# Antibody edits against a Thermocladium HEPN domain-containing protein

The site on this HEPN domain-containing protein from Thermocladium posed a mixed chemical problem. Glutamates and arginines lay beside nonpolar side chains from helices and strands, so an antibody Fv had to accommodate both signs of charge while covering hydrophobic surface. All structures and binding outcomes described here were predicted computationally, and none was measured.

Target sequence: MVRCELEYVNAVRSKIGFDVPPIEEEGTMDEENCFAYAGIYLLGDIYVVYMKDEERVCIEEASTIDEAREVAKRFVKSIC

Starting Fv: VH: EVQLQESGPSLVKPSQTLSLTCSVTGDSISYKAMSWIRKFPGNKLEYMGYILLLGDIFYHPSLKSRISITRDTSKNQHYLQLSSVTTEDTATYYCANYYLEYWGEGTLVTVSA VL: DIVLTQSPATLSVTPGDSVSLSCRASQSVGSYLHWYQQKSHESPRLLIKYASTLVSGIPSRFSGSGSGTDFTLSINSVETEDFGMYFCQQDYSDPPTFGGGTKLEIK

Co-folded model of the target and the binder:
Amino acid sequence: MVRCELEYVNAVRSKIGFDVPPIEEEGTMDEENCFAYAGIYLLGDIYVVYMKDEERVCIEEASTIDEAREVAKRFVKSIC
Amino acid sequence: EVQLQESGPSLVKPSQTLSLTCSVTGDSISYKAMSWIRKFPGNKLEYMGYILLLGDIFYHPSLKSRISITRDTSKNQHYLQLSSVTTEDTATYYCANYYLEYWGEGTLVTVSA
Amino acid sequence: DIVLTQSPATLSVTPGDSVSLSCRASQSVGSYLHWYQQKSHESPRLLIKYASTLVSGIPSRFSGSGSGTDFTLSINSVETEDFGMYFCQQDYSDPPTFGGGTKLEIK
Repeated sequence: MVRCELEYVNAVRSKIGFDVPPIEEEGTMDEENCFAYAGIYLLGDIYVVYMKDEERVCIEEASTIDEAREVAKRFVKSIC
Repeated sequence: EVQLQESGPSLVKPSQTLSLTCSVTGDSISYKAMSWIRKFPGNKLEYMGYILLLGDIFYHPSLKSRISITRDTSKNQHYLQLSSVTTEDTATYYCANYYLEYWGEGTLVTVSA
Repeated sequence: DIVLTQSPATLSVTPGDSVSLSCRASQSVGSYLHWYQQKSHESPRLLIKYASTLVSGIPSRFSGSGSGTDFTLSINSVETEDFGMYFCQQDYSDPPTFGGGTKLEIK
């Protein structure tokens, strides 16, 4: 399930590290049609999917890379 | 195959603390995340709260002052405590995995004097 | 809290009929809406996830549609084992919430 509470999102981002690049990312940056972004991070042995659209920044956890990829794809598709 | 089983007392007196355990068999990392749901008489379902893989916990706002969700990952167990119960807490209590794909059998807890 | 309103509350049908169950959200939940079946004395069973994705092992007579605020669960040619309660559930926004349910019963 997706969590978009600012305090939770900021806490998880702090654990990842501000300058750490995602291991995978997906999305569009087209302001005329829609904007959706998902970046996958590894935190210990847990995957964290960082997601944003024009309105929200959200996080969903995943236990495998394939699950994380499905989370990312689903978020991007749900916005566009 | 994953199996979830709730356990605890079936009868609790008003003002006491309801304590339930969810035991998980067929271990994987994904079962570190767990949800607690209850079903009232009359078929109303309430999502009580959940604990995430990283250990962050959400509690339903109406329960936040009375609820505790914890886990012991070395035992593959999750725990629910609900304090200061009243007869309105009479329900069937379920644990379920994070995505609600696998549910325990449920346990009826009756709060009665 | 996002309120999910299910209608009708009760739906009486004959086996072989096709039916549609409605779930309406008080605000948009995108596609983060899921459908469950619960028969008497059983735990809920996930049927449809993310509005329209059929869960592995669920009969293909079940389907889901909708996005945003209006969602439909369809059962094509109801079978005797399909009678019971049906719930929608959203996890777009905390707290996750359930609809009030639709009882599918034999006519």

Numbering is sequential along each chain, not by an antibody scheme. Antibody residues are labelled heavy or light, and all others belong to the target. Each candidate was made from, and compared with, the incumbent, the best design up to that point.

## Light CDR1 and the heavy-chain loops

The first candidate, light p.Gly30Arg, was predicted to bind better than the starting design. The glycine had made no lasting contact, whereas the arginine formed salt bridges with Asp53 and Glu55 and lay against Ile79. These gains apparently outweighed the nearby positive charge of Arg56, and the candidate became the incumbent.

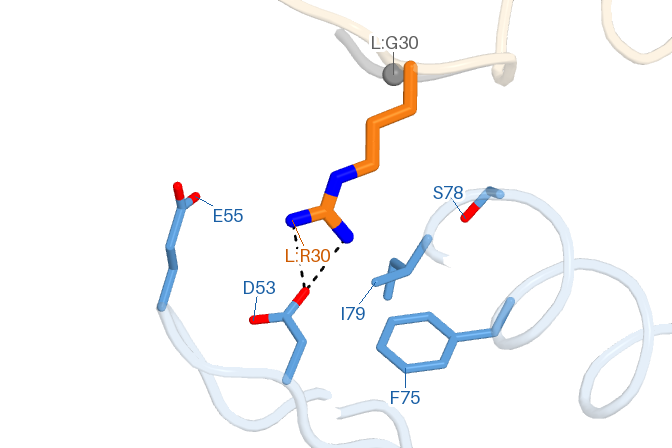
Light p.Gly30Arg is shown near Asp53, Glu55 and Ile79, with the old side chain gray, the new one orange and target residues blue. In every panel, a dashed line is a polar contact in that particular model; the discussion ignores those that don't recur across predictions.

Heavy p.Leu53Ile + light p.Arg30Trp + light p.Asp94Gly was far less likely to bind, by the model, and could not be placed reliably on the target. Heavy Leu53 had fitted against Ile46 and Glu61 through Ser63, with a backbone hydrogen bond to Glu61. Light Arg30 and light Asp94, the partner of Arg3, had supplied salt bridges. Removing those charges or moving the leucine's branch point could each have contributed.

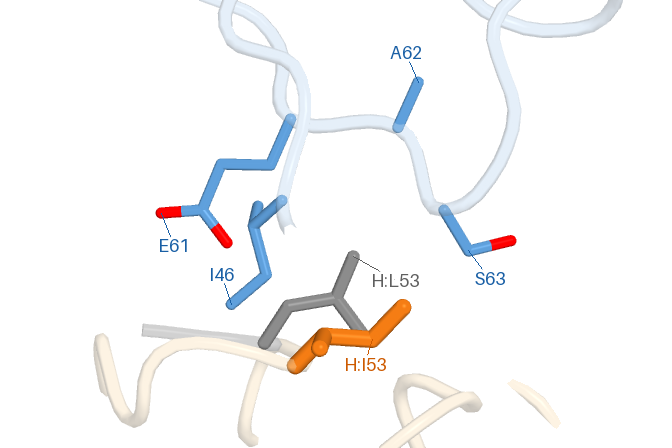
Heavy p.Leu53Ile, laid onto the earlier design's pose, is shown with Ile46, Glu61, Ala62 and Ser63.

Predicted binding was also far worse for heavy p.Ile29Lys + heavy p.Leu52Gly + light p.Arg30Tyr. Heavy Ile29 had touched Asp45 and Ser63, and heavy Leu52 had rested on Tyr8 and Glu61. Tyrosine could not reproduce the salt bridges of light Arg30, but without a dependable complex the loss could not be assigned to one edit.

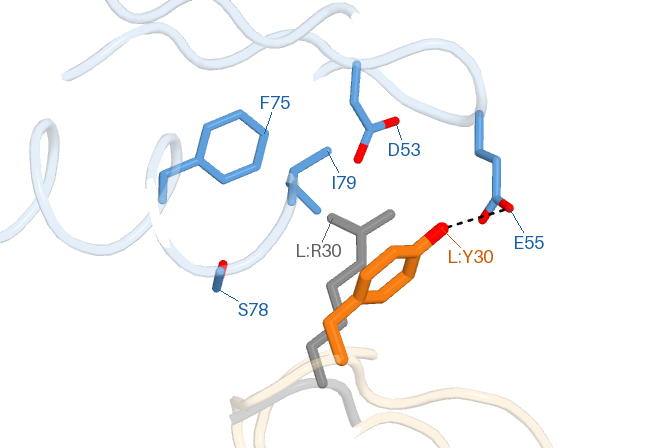
Light p.Arg30Tyr is shown with Asp53, Glu55 and Ile79.

Heavy p.Ile29Ala + heavy p.Ser30Tyr + heavy p.Leu53Phe made binding much less likely in the model, leaving the orientation unresolved. All three original residues had met Ser63, heavy Ser30 only marginally. Shrinking one while adding two aromatic rings may have spoiled the fit along this edge.

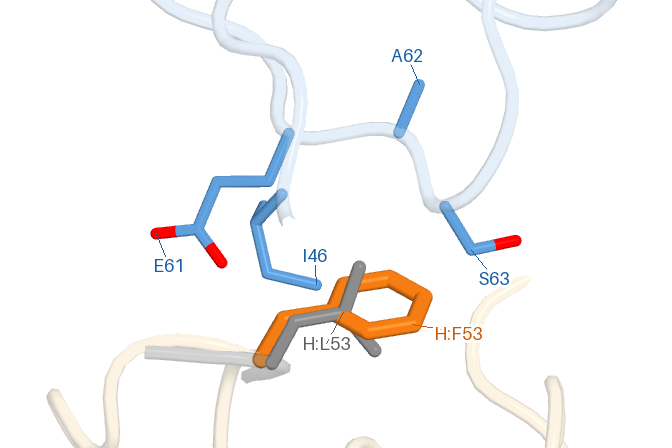
Heavy p.Leu53Phe is shown beside Ile46, Glu61, Ala62 and Ser63.

With heavy p.Leu52Arg + heavy p.Tyr98Val + light p.Arg30Asn, the Fv was predicted to bind far worse and had no settled position. The edits put a long, charged side chain where leucine had met Tyr8, and removed both the light Arg30 charge and the heavy Tyr98 ring. That tyrosine had contacted Met1 and hydrogen-bonded to its backbone. The three effects could not be separated.

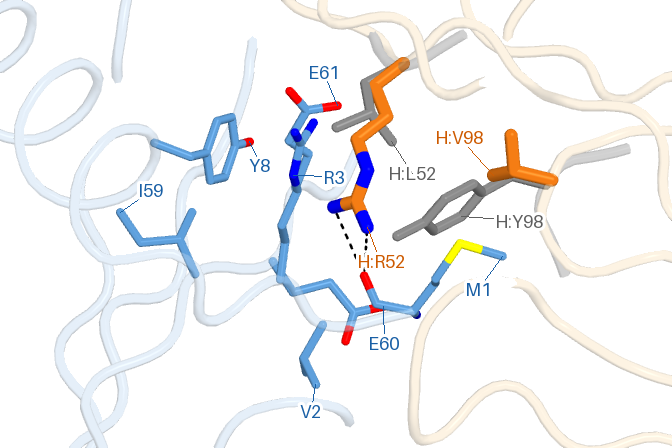
Heavy p.Leu52Arg + heavy p.Tyr98Val is shown among Met1, Tyr8, Glu60 and Glu61.

## Around the target's N-terminus and Arg74

Heavy p.Ser30Glu + heavy p.Tyr98Trp + light p.Tyr92Pro was much less likely to bind, by the model, which found no trustworthy arrangement. Proline could not supply the hydrogen bond and ring contact that light Tyr92 had made with Arg56. Tryptophan may have crowded Met1, and the glutamate brought negative charge toward an already acidic region near Ser63.

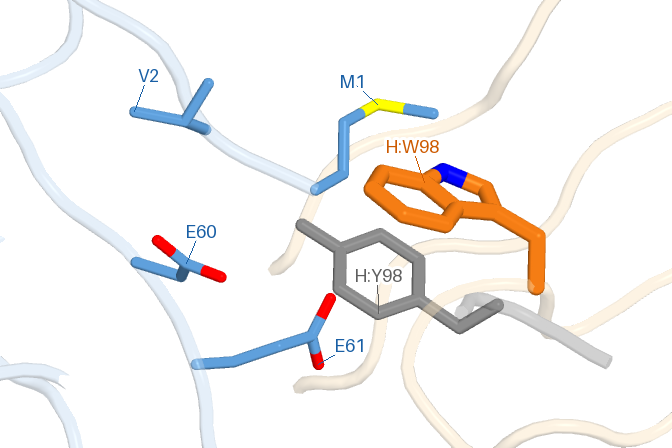
Heavy p.Tyr98Trp is shown with Met1, Val2, Glu60 and Glu61.

The single edit light p.Asp91Ser was predicted to bind worse. Both aspartate and serine touched Met1, so the contacts did not explain the decline. A favorable effect of negative charge near the target's N-terminus was one possibility.

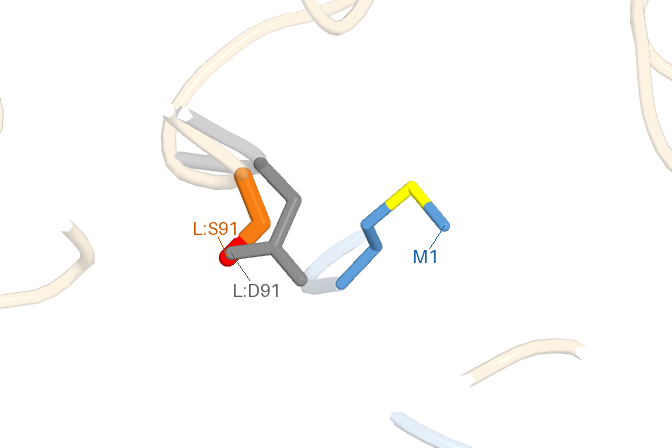
Light p.Asp91Ser is shown next to Met1.

For heavy p.Ser30Asn + heavy p.Tyr50Arg + light p.Tyr50Ser, the likelihood of binding fell steeply in the model, and no reliable complex emerged. Heavy Tyr50 had lain against Met1 and Arg3, while light Tyr50 had contacted and hydrogen-bonded to Arg74. The candidate gave up both rings and probably set a positive charge against Arg3. The asparagine's part was unknown.

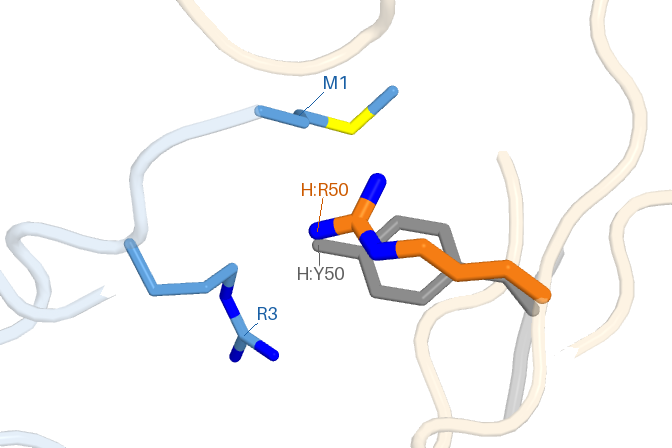
Heavy p.Tyr50Arg is shown beside Met1 and Arg3.

Heavy p.Tyr99His + light p.Arg30Ile + light p.Tyr32Ile was predicted to bind far worse, with its placement uncertain. In the incumbent, heavy Tyr99 had hydrogen-bonded to Glu60, and light Tyr32 had spanned Val2 and Arg74. The isoleucines offered neither a charge for Asp53 and Glu55 nor a flat ring for Arg74, and the shorter histidine may not have reached Glu60.

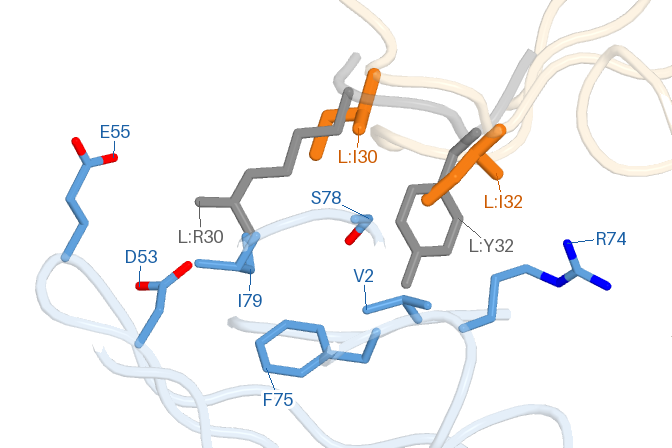
Light p.Arg30Ile + light p.Tyr32Ile is shown with Val2, Asp53, Glu55, Arg74 and Ile79.

Light p.Asp91Val left the Fv less likely to bind, by the model. Valine still touched Met1, and light Tyr92 gained a backbone hydrogen bond to Arg56, but light Tyr50 lost its hydrogen bond to Arg74. Since polar serine and nonpolar valine had both fallen short, the carboxylate itself seemed useful.

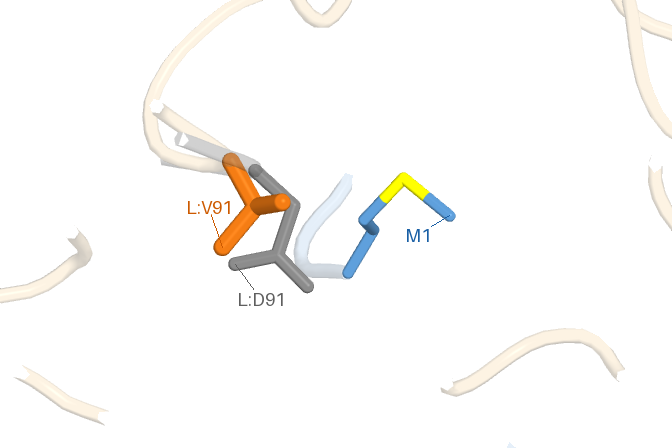
Light p.Asp91Val is shown next to Met1.

On its own, light p.Tyr32Lys gave far worse predicted binding and no credible docked structure. Lysine replaced the ring that had covered Val2 and Arg74 with a flexible chain bearing the same charge as Arg74. Lost packing, repulsion or both could have been responsible. Because the edit stood alone, it gave direct evidence that this position mattered in the model.

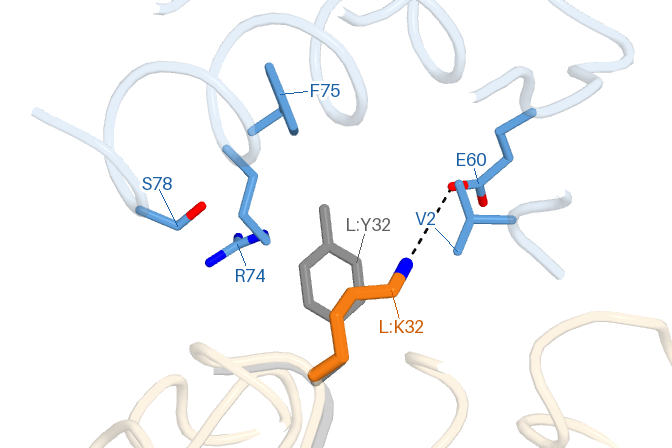
Light p.Tyr32Lys is shown with Val2, Glu60 and Arg74.

## Heavy CDR3 and the charged surface

Heavy p.Ile29Lys + heavy p.Tyr99Arg + light p.Thr53Glu was more likely to bind, by the model, and became the incumbent, retaining light Arg30. Where heavy Tyr99 had hydrogen-bonded to Glu60, arginine formed salt bridges with Glu60 and Glu67 and a hydrogen bond to the Glu61 backbone. Light Glu53 paired with Arg74 from a previously idle position, and heavy Lys29 hydrogen-bonded to the backbones of Asp45 and Ser63. Light Tyr50 lost its hydrogen bond to Arg74, and light Tyr92 now bonded to Arg56 through its backbone instead of its side chain.

Charge complementarity plausibly drove the gain, although no edit was isolated. Heavy Lys29 had also appeared in an earlier, much poorer candidate, so that result had not ruled the lysine out.

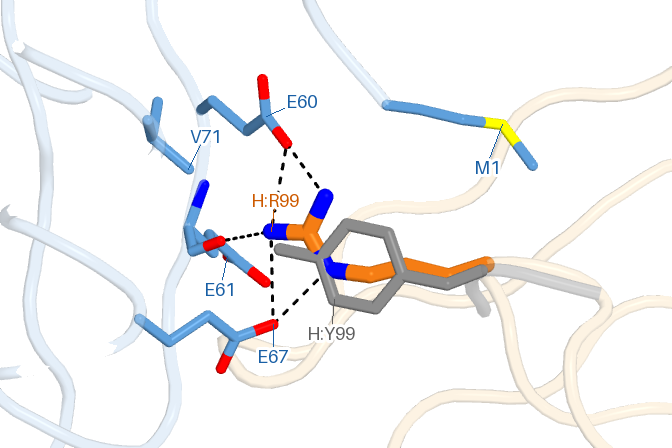
Heavy p.Tyr99Arg is shown with Glu60, Glu61 and Glu67.

The candidate heavy p.Ile57Thr + heavy p.Tyr98Gln + light p.Pro96Val was predicted to bind about as well as the incumbent, which stayed in place. Heavy position 57 only grazed Arg3 with either side chain, and glutamine kept the tyrosine's contact with Met1. Light Val96 met Met1 more fully than proline had, while light Tyr32 lost contact with Val2. An aromatic ring thus appeared dispensable at heavy position 98.

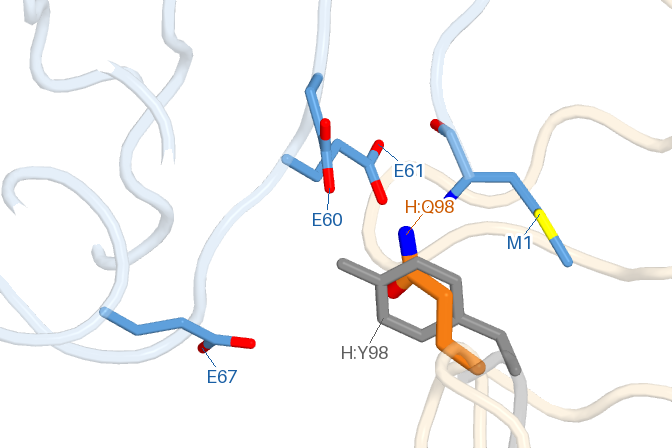
Heavy p.Tyr98Gln is shown near Met1, Glu60 and Glu61.

## Heavy CDR2 and light CDR3

Predicted binding worsened with heavy p.Tyr50His + heavy p.Leu54Tyr + heavy p.Asp56Tyr. The new tyrosines reached further along the helix, heavy Tyr54 to Lys15 and heavy Tyr56 to Ala11. However, heavy His50 lost the Met1 contact and the hydrogen bond to Arg3, heavy position 54 no longer packed against Glu61, and heavy Lys29 lost its bond to the Ser63 backbone. The added reach apparently did not compensate.

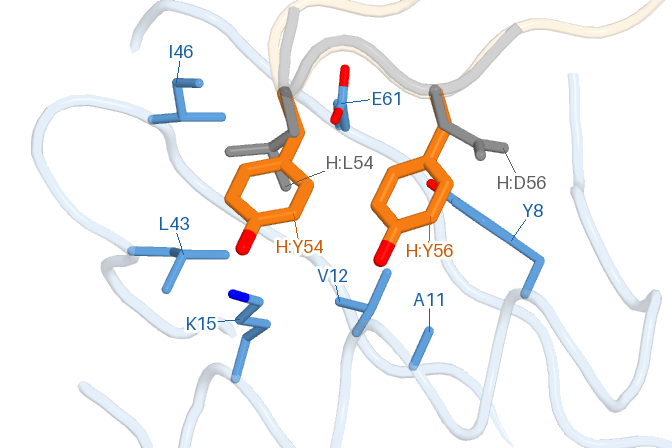
Heavy p.Leu54Tyr + heavy p.Asp56Tyr is shown with Tyr8, Ala11, Lys15, Leu43 and Ile46.

Heavy p.Leu52Val + light p.Tyr50Ser + light p.Asp91Ser was less likely to bind, by the model. Heavy Val52 kept Glu61 but lost Tyr8, and light Ser50 exchanged ring packing against Arg74 for a hydrogen bond. Light Ser91 left Met1 and only brushed Val2, while light Glu53 came near the like-charged Glu70. The serine at light position 91 had already been unfavorable alone, so the other edits were not necessarily harmful.

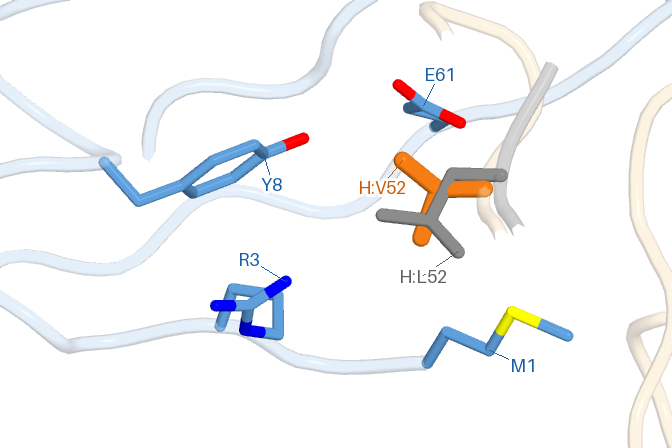
Heavy p.Leu52Val is shown near Tyr8 and Glu61.

Heavy p.Leu52Gly + heavy p.Asp56Val + heavy p.Tyr98Gln was predicted to bind better, and all three edits passed into the new incumbent. Heavy Asp56 had touched only Tyr8, whereas valine settled against Tyr8, Ala11, Val12 and Lys15, a largely nonpolar helix face better suited to it than to a carboxylate. Heavy Gln98 left Met1 and hydrogen-bonded to the Glu61 backbone.

Heavy Gly52 made almost no contact, but the space it freed may have let its neighbors rearrange. Heavy Tyr50 gained Tyr8 while giving up Met1 and its hydrogen bond to Arg3, which heavy Tyr47 took over. Heavy Leu54 lost its packing against Glu61. The gain belonged to the combination, since glycine and glutamine had each appeared earlier in candidates that brought no improvement.

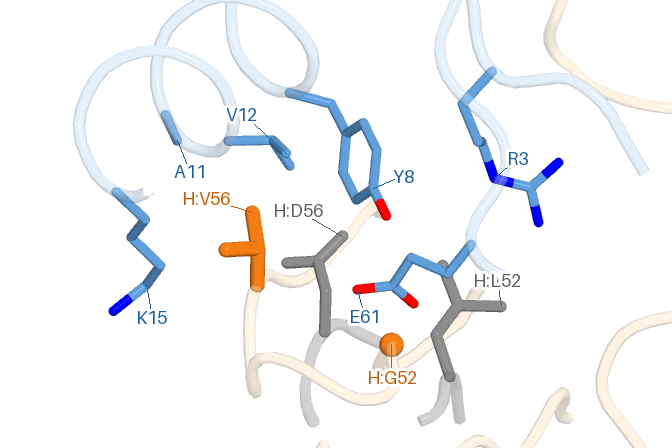
Heavy p.Asp56Val + heavy p.Leu52Gly is shown with Tyr8, Ala11, Val12, Lys15 and Glu61.

The model rated heavy p.Ser30Gly + light p.Asp91Leu + light p.Pro96Lys far less likely to bind. Light Lys96 kept the Met1 contact and hydrogen-bonded to the Val2 backbone, and heavy Tyr50 and heavy Leu54 gained packing. However, light Leu91 left Met1, heavy Gly30 lost the serine's slight touch on Ser63, heavy Tyr47 released Arg3, and heavy Lys29 lost the salt bridge it had by then formed with Asp45. Removing an acid and adding a base near the N-terminus and Arg3 may have been costly.

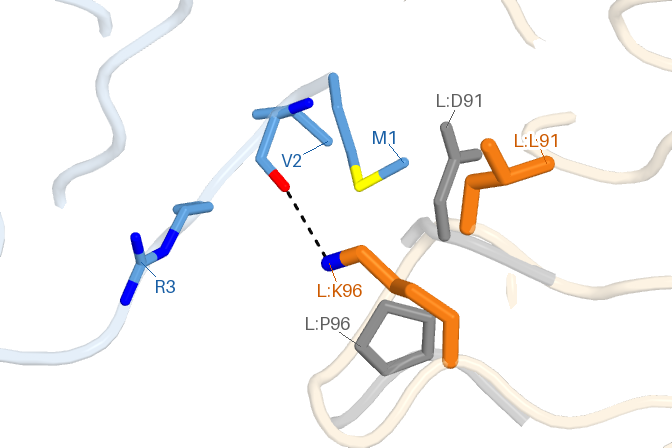
Light p.Pro96Lys + light p.Asp91Leu is shown with Met1, Val2 and Arg3.

Heavy p.Gly52Leu + heavy p.Val56Phe + heavy p.Phe58Val was predicted to bind far worse. Heavy Leu52 recovered Tyr8 and Glu61, but heavy Phe56 touched only Tyr8, and heavy Val58 kept Arg3 while losing Glu5. The links from heavy Tyr47 to Arg3 and from heavy Lys29 to Asp45 also disappeared. Light Arg30 regained salt bridges with Asp53 and Glu55, which the incumbent lacked, but these apparently could not offset the poorer fit against the helix.

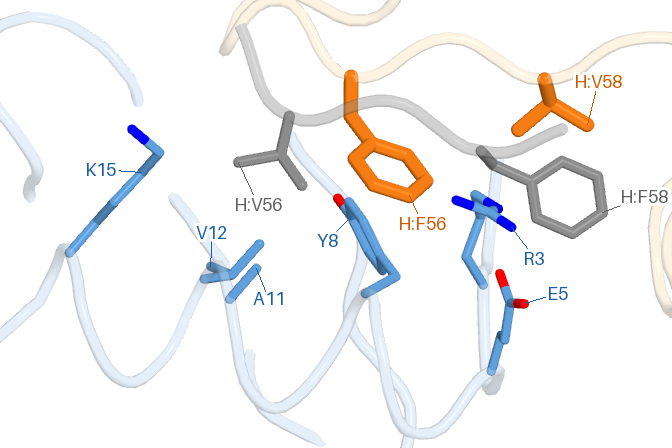
Heavy p.Val56Phe + heavy p.Phe58Val is shown with Arg3, Glu5, Tyr8, Ala11, Val12 and Lys15.

## The interface as a whole

The best design combined heavy p.Ile29Lys + p.Leu52Gly + p.Asp56Val + p.Tyr98Gln + p.Tyr99Arg with light p.Gly30Arg + p.Thr53Glu. It was predicted to bind far better than the starting Fv, and its interface was modelled with confidence.

Final Fv: VH: EVQLQESGPSLVKPSQTLSLTCSVTGDSKSYKAMSWIRKFPGNKLEYMGYIGLLGVIFYHPSLKSRISITRDTSKNQHYLQLSSVTTEDTATYYCANQRLEYWGEGTLVTVSA VL: DIVLTQSPATLSVTPGDSVSLSCRASQSVRSYLHWYQQKSHESPRLLIKYASELVSGIPSRFSGSGSGTDFTLSINSVETEDFGMYFCQQDYSDPPTFGGGTKLEIK

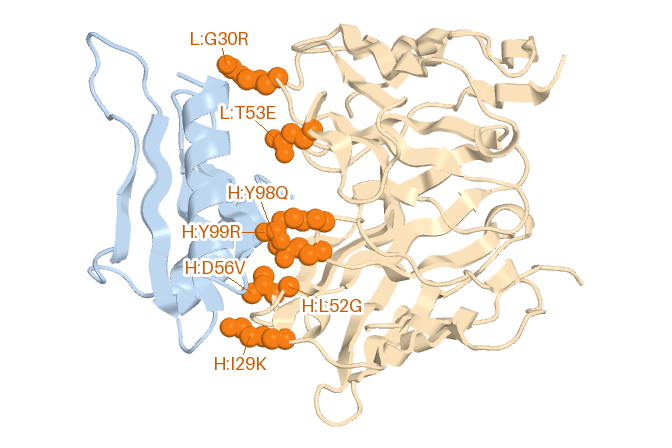
The whole final complex is shown with the target pale blue, the binder pale orange and side chains that differ from the start as orange spheres.

The predictions favored charges matched to their local partners: heavy Arg99 with Glu60 and Glu67, heavy Lys29 with Asp45, heavy Lys64 with Glu7, light Glu53 with Arg74, and light Asp94 with Arg3. Arginine was also favored at light position 30, although it ended up against Ser78 and Ile79, so its benefit may not have depended on its early salt bridges.

Between these charges, the favored design used aliphatic side chains: heavy Leu53 and Leu54 around Ile46, with backbone hydrogen bonds to Glu61, and compact heavy Val56 on the Tyr8 helix. Heavy Gly52 and polar heavy Gln98 accompanied them. Aromatic rings met the target's arginines, with heavy Tyr47, Tyr50 and Phe58 at Arg3, light Tyr50 at Arg74 and light Tyr92 at Arg56, while light Tyr32 covered Val2.

The clearest changes to avoid, according to the predictions, were lysine in place of light Tyr32 and loss of light Asp91 beside Met1. Bulky rings at heavy position 56, new positive charge near Arg3, and replacement of heavy Leu53 or light Arg30 also accompanied worse predicted binding, but only in combination with other edits.